# Fitting an antibody to the charged helices of ribosomal protein bS20

A helical surface rich in lysine and arginine poses an awkward chemical problem. Its long, flexible side chains are comfortable in water, and a binder that covers them must compensate for the water it displaces. The target here, small ribosomal subunit protein bS20 from Calditrichota, presented such a surface.

Target sequence: MAHHQSALKRIRTSEKKRQVNRQNKSKLHTLTKAVRIAESKEDGQNALNRIIPFLDKLASNNVIHKNKASNQKSRLTKHVNQLS

Starting antibody Fv: VH: QVQLQESGPGLVAPSQSLSITCTVSGFSLTIRDVNWVRQPPGKGLEWLGMIKSSGSTNYNSALKSRLSISKDNSKSQVFLKMNSLHTDDTARYYCARNVIGIFDYWGQGTTLTVSS VL: DIVLTQSPASLSASVGETVTITCRASGNINDDLAWYQQKQGKSPQLLVYYADMLGDGVPSRFSGSGSGTQYSLKINSLQPEDFGSYYCQHDDGTTTTFGGGTKLEIK

Computed backbone of the complex, before any changes:
């Protein structure tokens, strides 16, 4: 019976991971869009201040690769620095 | 809402020059970049160049000697000029808004035919 | 300059099937890759940006993936309206390049 309870635990753990991944993807999309639609440096910097810690958190938790986090931070920061 | 619309001459003879205008609405050219892309009949997309919100430009290296992109911010217009036309320049020409390397809005395009 | 190589060049599939289109870059493009759909006679429309983020209003049956030099667009449960051409695109801040395109035909 240990095999049956171990299988049930794996099912519940997999469902939790999928739910957390969907939440992270949705939040990442929302925070990225806020940078994209910003029309002033002030609004862009405010949006950056929200997304940068989130990208760092995702990378430190191995949700995304460190290189992906770095690439997105660089791209978004460069965009904001060009706004007025 | 955001719109881009191209207008051009339709038919041009070889060795002449092309001038196409992209008129934009729903955003400011002082904030967003605009790119030009063409598509020959039955073929893929080819990037021509861009003009940034700052007014600086970048061009496809293969076409750079024949291209000029400029804009009038107050008229919300971007201009594509191409010299020394060949029949190979026959294509549909698009302008598109560029936000962080992403072309999120495109015009409907205008067809240029280069024929003697 | 980065060269994008799409495969396949053309693809036929039935409604309800799942298809995958690939885009290979000649060098690392750091997830700076977008996918566009072009229906016959229409302008391209954004599907995916930054490799895996859906554009506004894009159905969830579309998804992007990949990293480094290899990227994919996946279309689950094909619908009749998905027929058309698909292009990948890379922008490095100064220049843009497109893949050669993939024509998707519905059987």
């Amino acid at each position: 019976m240990a095999h049956h309870q171990s299988a049930l635990k794996r099912i519940r753990t997999s469902e939790k991971k999928r739910q957390v991944n969907r939440q992270n993807k949705s939040k990442l999309h929302t925070l990225t869009k806020a940078v994209r639609i910003a029309e002033s440096k002030e609004d862009g910097q405010n949006a950056l201040n929200r997304i940068i810690p989130f990208l760092d958190k995702l990378a430190s938790n191995n949700v995304i690769h460190k290189n992906k986090a770095s690439n997105q931070k660089s791209r978004l920061t460069k965009h904001v620095n060009q706004l007025s | 809402q955001v719109q881009l619309q191209e207008s051009g001459p339709g038919l041009v003879a070889p060795s002449q020059s092309l001038s196409i205008t992209c008129t934009v609405s729903g955003f400011s050219l002082t904030i967003r970049d605009v790119n030009w892309v063409r598509q020959p009949p039955g073929k893929g997309l080819e990037w021509l160049g861009m003009i940034k919100s700052s007014g600086s430009t970048n061009y496809n290296s293969a076409l750079k000697s024949r291209l000029s992109i400029s804009k009038d911010n107050s008229k919300s217009q971007v201009f594509l000029k191409m010299n020394s036309l060949h029949t190979d320049d026959t294509a549909r020409y698009y302008c598109a808004r560029n936000v962080i390397g992403i072309f999120d809005y495109w015009g409907q395009g205008t067809t240029l035919t280069v024929s003697s | 300059d980065i060269v994008l190589t799409q495969s396949p060049a053309s693809l036929s599939a039935s409604v309800g099937e799942t298809v995958t289109i690939t885009c290979r870059a000649s060098g690392n493009i750091n997830d700076d890759l977008a996918w566009y759909q072009q229906k016959q006679g229409k302008s391209p429309q954004l599907l995916v940006y930054y490799a895996d983020m859906l554009g506004d209003g894009v159905p969830s049956r579309f998804s992007g993936s990949g990293s480094g030099t290899q990227y994919s667009l996946k279309i689950n449960s094909l619908q009749p309206e998905d027929f058309g051409s698909y292009y990948c695109q890379h922008d490095d801040g100064t220049t843009t390049t497109f893949g050669g395109g993939t024509k998707l035909e519905i059987k």

HC and LC mark residues of the antibody's heavy and light chains, and residues without a chain label belong to the target. Numbering runs sequentially along each chain and follows no antibody scheme. All structures and binding effects came from computation, not from experiment.

Each design was built on and compared with the reference, the best design up to that point.

## Design 1: HC Ile31Phe and LC Asp31Thr/Asp56Leu

HC Ile31 rested against Glu39, while LC Asp31 and LC Asp56 formed salt bridges with Lys68 and Lys33, respectively. Replacing them was predicted to impair binding severely. No reliable pose emerged, perhaps because two lysines had lost their acidic partners.

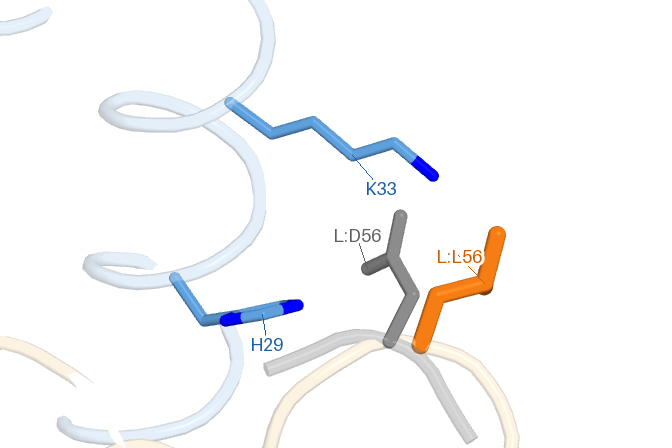
LC Asp56Leu near His29 and Lys33, with the old side chain gray, the new one orange and target residues blue. Throughout, dashed lines are the polar contacts of just the one model drawn; the discussion ignores those that don't recur across predictions.

## Design 2: HC Ile100Arg and LC Tyr49Ser/Tyr50Gly

HC Ile100 lay against Arg36, Arg75 and His79. LC Tyr49 grazed His29, Thr32 and Arg36, and LC Tyr50 leaned on Thr32 and Arg75. Predicted binding fell sharply, and the antibody could not be placed with confidence. Adding positive charge beside two arginines and removing two aromatic rings could both have hurt.

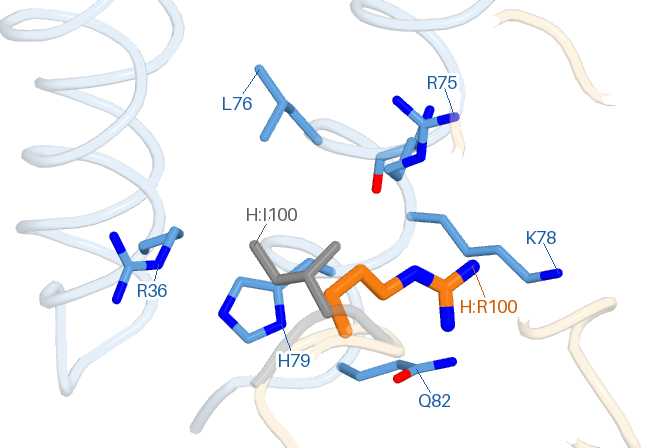
HC Ile100Arg, overlaid on the reference pose, near Arg36, Arg75 and His79.

## Design 3: HC Arg32Tyr and LC Asp32Glu/Asp56Phe

HC Arg32 hydrogen-bonded to the backbone of Arg36, Ile37 and Ala38. LC Asp32 paired with Arg75, and LC Asp56 with Lys33. The substitutions were predicted to impair binding greatly. With no dependable pose, disruption of these polar contacts was only a plausible explanation.

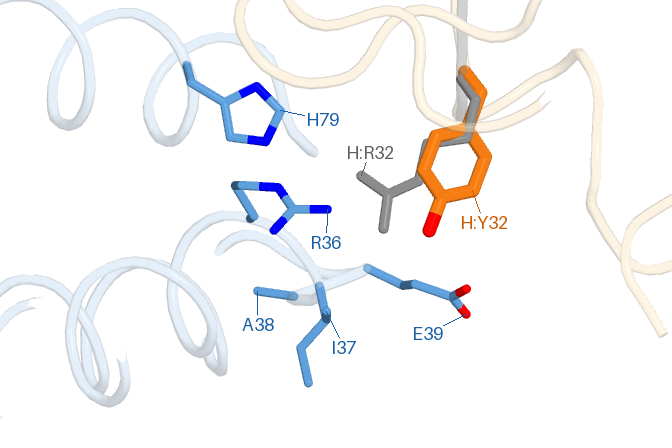
HC Arg32Tyr, overlaid on the reference pose, beside Arg36, Ile37 and Ala38.

## Design 4: HC Arg32His and LC Asn30Asp/Asp32Glu

HC Arg32 held the target backbone at a helix end, LC Asn30 hydrogen-bonded to Asn71 and Arg75, and LC Asp32 bridged to Arg75. A large loss of binding was predicted, without a settled pose. Histidine may have been too short to replace arginine, though the LC substitutions could also have contributed.

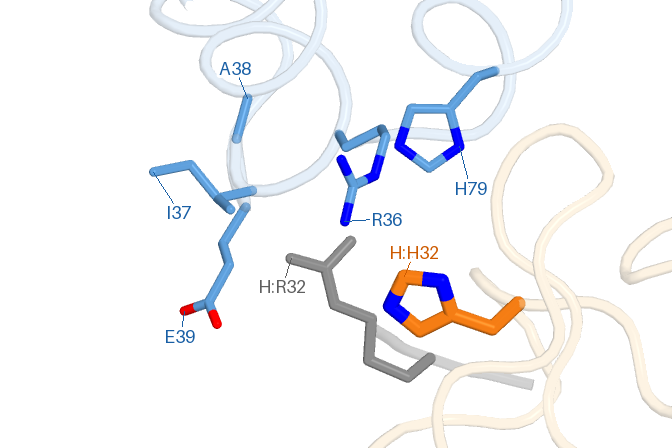
HC Arg32His beside Arg36, Ile37 and Ala38.

## Design 5: HC Val99Glu and LC Asp32Asn/Tyr50Leu

HC Val99 contacted Arg36, LC Asp32 paired with Arg75, and LC Tyr50 covered Thr32 and Arg75. Modelled binding was much weaker, and the pose was uncertain. Any attraction between the new glutamate and Arg36 apparently failed to offset removing a charge and a ring beside Arg75.

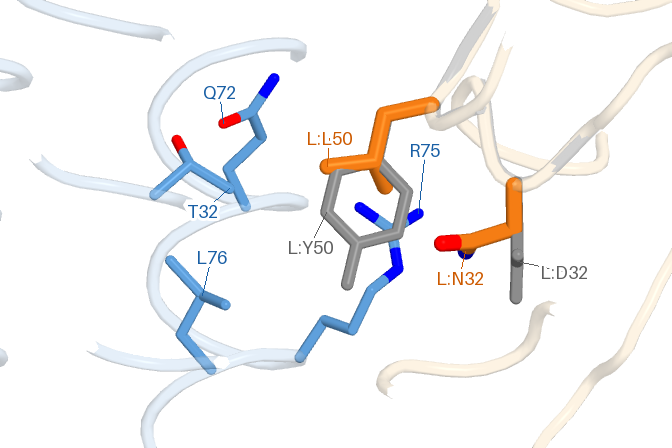
LC Asp32Asn/Tyr50Leu, overlaid on the reference pose, near Thr32 and Arg75.

## Design 6: LC Asn30His/Asp32Lys/Leu54Asp

LC Asn30 engaged Asn71 and Arg75, LC Asp32 countered the charge of Arg75, and LC Leu54 made a backbone hydrogen bond to His29. This combination was predicted to impair binding.

LC Asp54 kept that bond and gained a salt bridge to Lys25. However, LC His30 had no lasting contact, LC Lys32 only brushed Arg75, and LC Met53 left Thr32. These losses probably outweighed the new bridge.

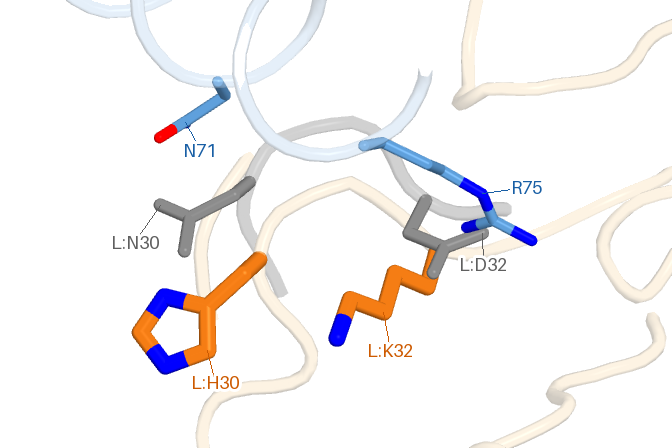
LC Asn30His/Asp32Lys with Asn71 and Arg75.

## Design 7: HC Ile100Arg and LC Tyr49Phe/Asp52Thr

HC Ile100 sat among Arg36, Arg75 and His79, LC Tyr49 skimmed His29, Thr32 and Arg36, and LC Asp52 paired with Lys68. Binding was predicted to suffer heavily, and no convincing complex formed. Adding a base while removing an acid likely suited this positive surface poorly.

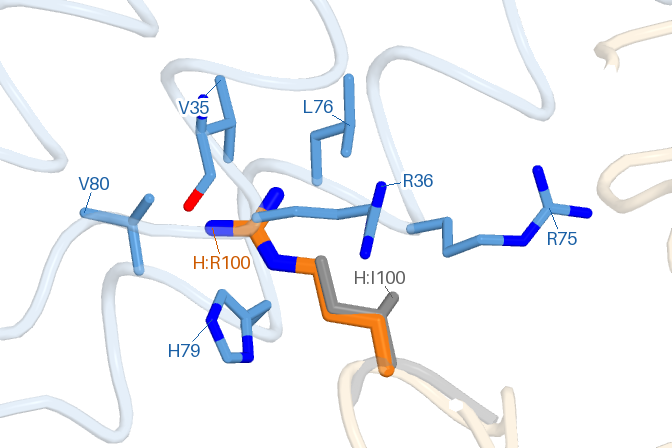
HC Ile100Arg, overlaid on the reference pose, among Arg36, Arg75, Leu76 and His79.

## Design 8: HC Ile102Val

HC Ile102, in the third heavy-chain binding loop (CDR-H3), made only glancing contact with Arg36. Trimming it by one carbon was predicted to improve binding, and this design became the reference.

HC Val102 settled against Arg36, which gained hydrogen bonds with the HC Val99 backbone and LC Tyr50. LC Tyr49 also bonded to His29. The smaller side chain may have let Arg36 seat more snugly between the chains.

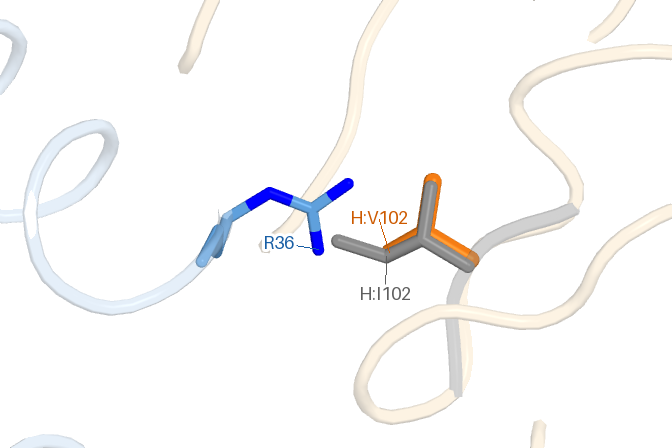
HC Ile102Val beside Arg36.

## Design 9: HC Arg32Lys/Val99Ala and LC Tyr50Lys

All three original residues hydrogen-bonded to Arg36, with HC Arg32 also reaching Ile37 and Ala38, and LC Tyr50 touching Thr32 and Arg75. The prediction was a steep drop in binding. No trustworthy pose remained, plausibly because the surroundings of Arg36 had lost packing and gained positive charge.

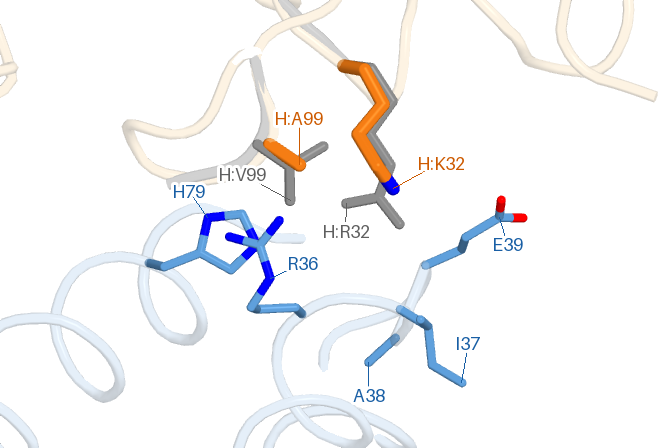
HC Arg32Lys/Val99Ala, overlaid on the reference pose, near Arg36, Ile37 and Ala38.

## Design 10: HC Arg32His

HC Arg32 bonded to the backbone of Arg36, Ile37 and Ala38. Histidine alone was predicted to impair binding severely.

It scarcely reached Arg36, and LC Tyr49 lost its His29 bond, although LC Tyr50 gained one to Lys68 and LC Asp56 one to His29. Arginine's long reach and multiple hydrogen-bond donors probably suited the carbonyls exposed at the helix end.

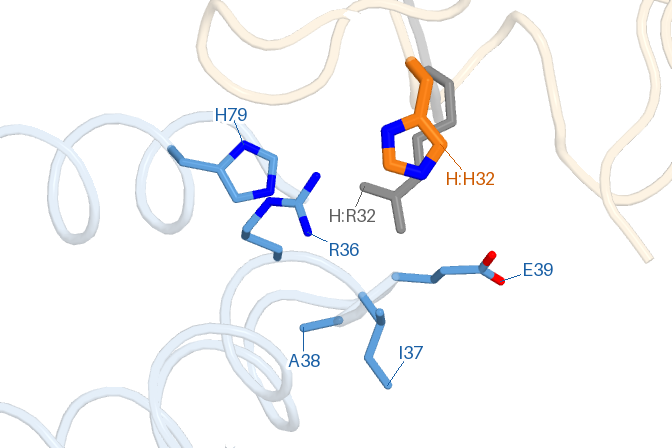
HC Arg32His with Arg36, Ile37, Ala38 and Glu39.

## Design 11: HC Phe103Leu and LC Ala51Gly/Thr95Val

None of these loop residues consistently touched the target. Together, the substitutions were predicted to improve binding, and they were carried forward.

The new residues made no steady contact either. LC Asp31 gained a hydrogen bond to Asn71, while LC Tyr49 lost its bond to His29. That exchange did not clearly explain the gain.

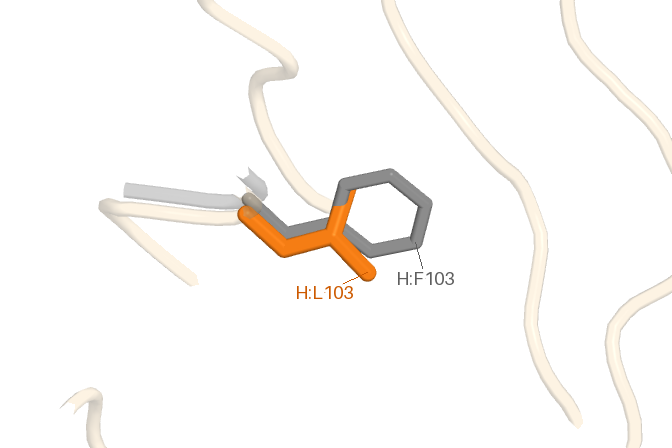
HC Phe103Leu, with no target residue close enough to draw.

## Design 12: HC Ile100Leu

HC Ile100 packed against Arg36, Arg75 and His79. Moving its side-chain branch was predicted to impair binding greatly. HC Leu100 retained only His79, and HC Val102 lost its packing on Arg36. Leucine's shape may have unsettled the surrounding loop.

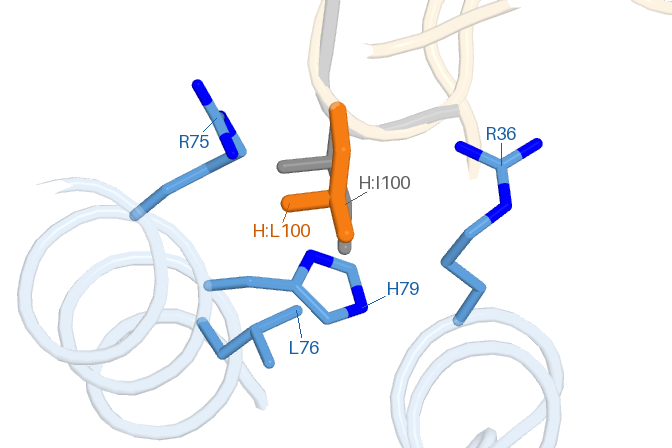
HC Ile100Leu among Arg36, Arg75, Leu76 and His79.

## Design 13: LC Asp31Glu

LC Asp31 paired with Lys68 and hydrogen-bonded to Asn71. Lengthening it left predicted binding essentially unchanged, so the reference stayed.

Glutamate preserved the salt bridge. LC Asp32 and LC Tyr49 gained contacts while LC Asn30 and LC Tyr50 lost some, in what seemed an even trade.

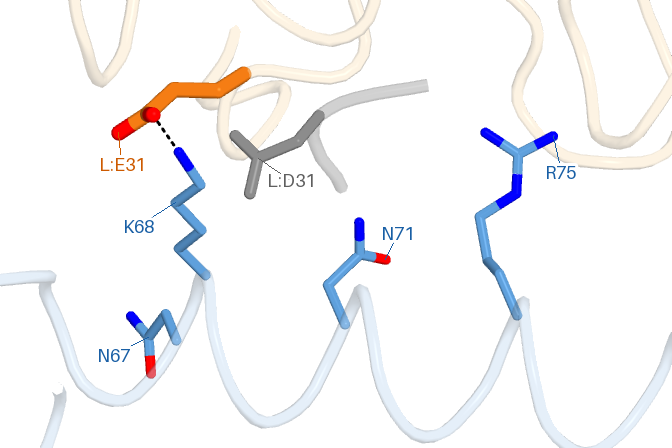
LC Asp31Glu near Lys68, Asn71 and Arg75.

## Design 14: HC Arg32Gln and LC Asn30Leu/Asp31His

HC Arg32 held the helix end, LC Asn30 contacted Asn71 and Arg75, and LC Asp31 engaged Lys68 and Asn71. Computed binding deteriorated drastically. The pose was unresolved, possibly because both chains had given up polar anchors.

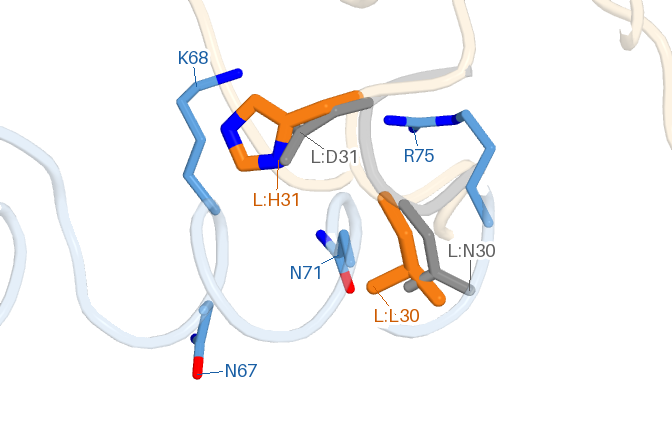
LC Asn30Leu/Asp31His, overlaid on the reference pose, near Lys68, Asn71 and Arg75.

## Design 15: HC Ile31Glu/Asp104Arg and LC Asp56Ser

HC Ile31 touched Glu39, while HC Asp104 bridged to Arg36 and LC Asp56 to Lys33. These substitutions were predicted to impair binding severely.

The antibody adopted a different pose, with HC Glu31 lacking a steady partner, HC Arg104 grazing Glu39 and LC Ser56 brushing Asp43. Losing both salt bridges likely destabilized the earlier arrangement.

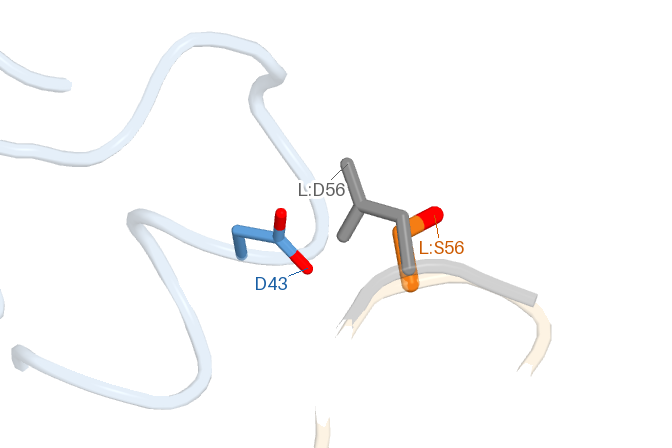
LC Asp56Ser near Asp43, with the reference antibody overlaid on the new pose.

## Design 16: HC Arg32Tyr/Ile100Leu and LC Asn30Asp

HC Arg32 bonded to the target backbone, HC Ile100 met Arg36, Arg75 and His79, and LC Asn30 touched Asn71 and Arg75. Predicted binding was far weaker.

Here HC Leu100 kept those contacts and added Leu76, but HC Tyr32 only skimmed Ala38 and LC Asp30 disengaged. Other hydrogen bonds to Arg36 and Asn71 also vanished, suggesting that packing could not replace the polar network.

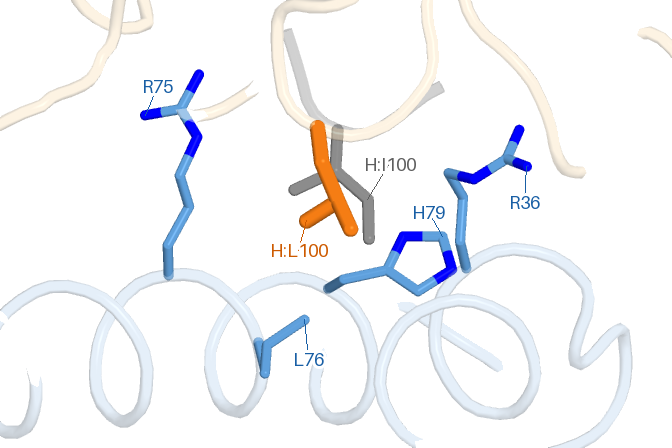
HC Ile100Leu beside Arg36, Arg75, Leu76 and His79.

## Design 17: HC Asn98Ile/Ile100Ser and LC Leu54Gln

HC Asn98 had no stable target contact, HC Ile100 lay against Arg36, Arg75 and His79, and LC Leu54 made a backbone bond to His29. The trio was predicted to improve binding and entered the reference.

HC Ile98 still lacked a partner, HC Ser100 touched only His79, and LC Gln54 kept the backbone bond. New hydrogen bonds joined LC Asp31 to Arg75, LC Asp56 to His29 and LC Gly66 to Lys68, while LC Tyr49 lost its packing on Arg36. The light chain may have seated better, but no single substitution could be credited.

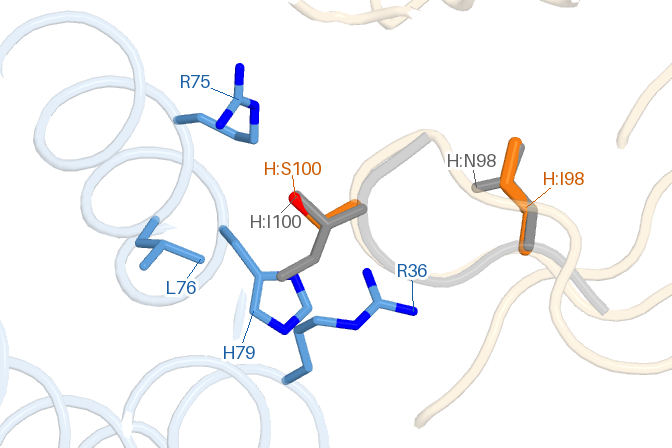
HC Asn98Ile/Ile100Ser with Arg36, Arg75, Leu76 and His79.

## Design 18: HC Asp104Trp and LC Asp31Thr/Asp56Gly

These aspartates formed salt bridges with Arg36, Lys68 and Lys33, respectively. Removing them was predicted to impair binding greatly. No reliable pose was found, probably reflecting the lost charge pairing.

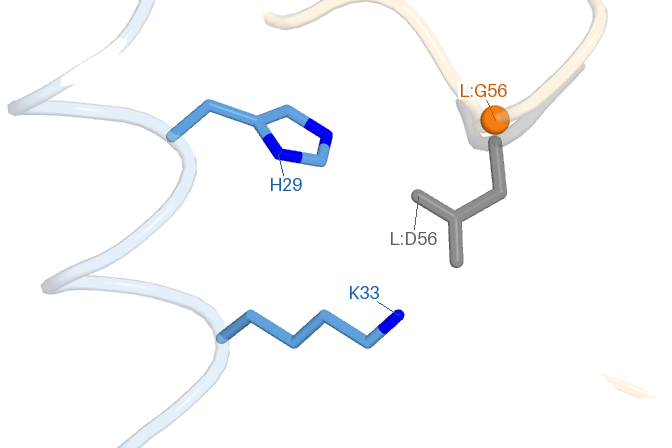
LC Asp56Gly, overlaid on the reference pose, near His29 and Lys33.

## What this target wants from a binder

Design 17 was the best overall, with predicted binding far better than at the start. It carried HC Asn98Ile/Ile100Ser/Ile102Val/Phe103Leu and LC Ala51Gly/Leu54Gln/Thr95Val.

Final sequence: VH: QVQLQESGPGLVAPSQSLSITCTVSGFSLTIRDVNWVRQPPGKGLEWLGMIKSSGSTNYNSALKSRLSISKDNSKSQVFLKMNSLHTDDTARYYCARIVSGVLDYWGQGTTLTVSS VL: DIVLTQSPASLSASVGETVTITCRASGNINDDLAWYQQKQGKSPQLLVYYGDMQGDGVPSRFSGSGSGTQYSLKINSLQPEDFGSYYCQHDDGTVTTFGGGTKLEIK

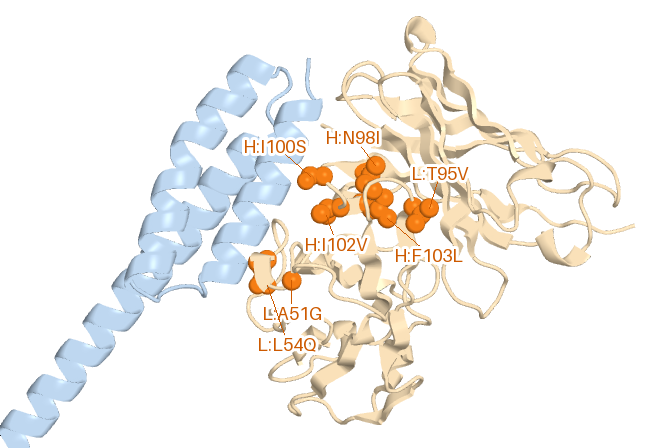
The final complex, with the target pale blue, the antibody pale orange and side chains that differ from the start as orange spheres.

The predictions favored arginine at HC 32 to hold the helix end, and a close fit around Arg36 from HC Val99, HC Val102, HC Asp104 and LC Tyr50. They also favored acids facing the other basic residues: LC Asp32 for Arg75, LC Asp56 for Lys33, and LC Asp52 plus either acid at LC 31 for Lys68. These charges were only removed alongside other substitutions, so their individual worth remained uncertain.

At HC 100, leucine was disfavored alone and arginine in combinations, whereas serine belonged to an improved design, so bulk there did not appear essential. Overall, the predictions favored keeping the charged anchors and adjusting the loop residues around them, while avoiding lost acids or added positive charge.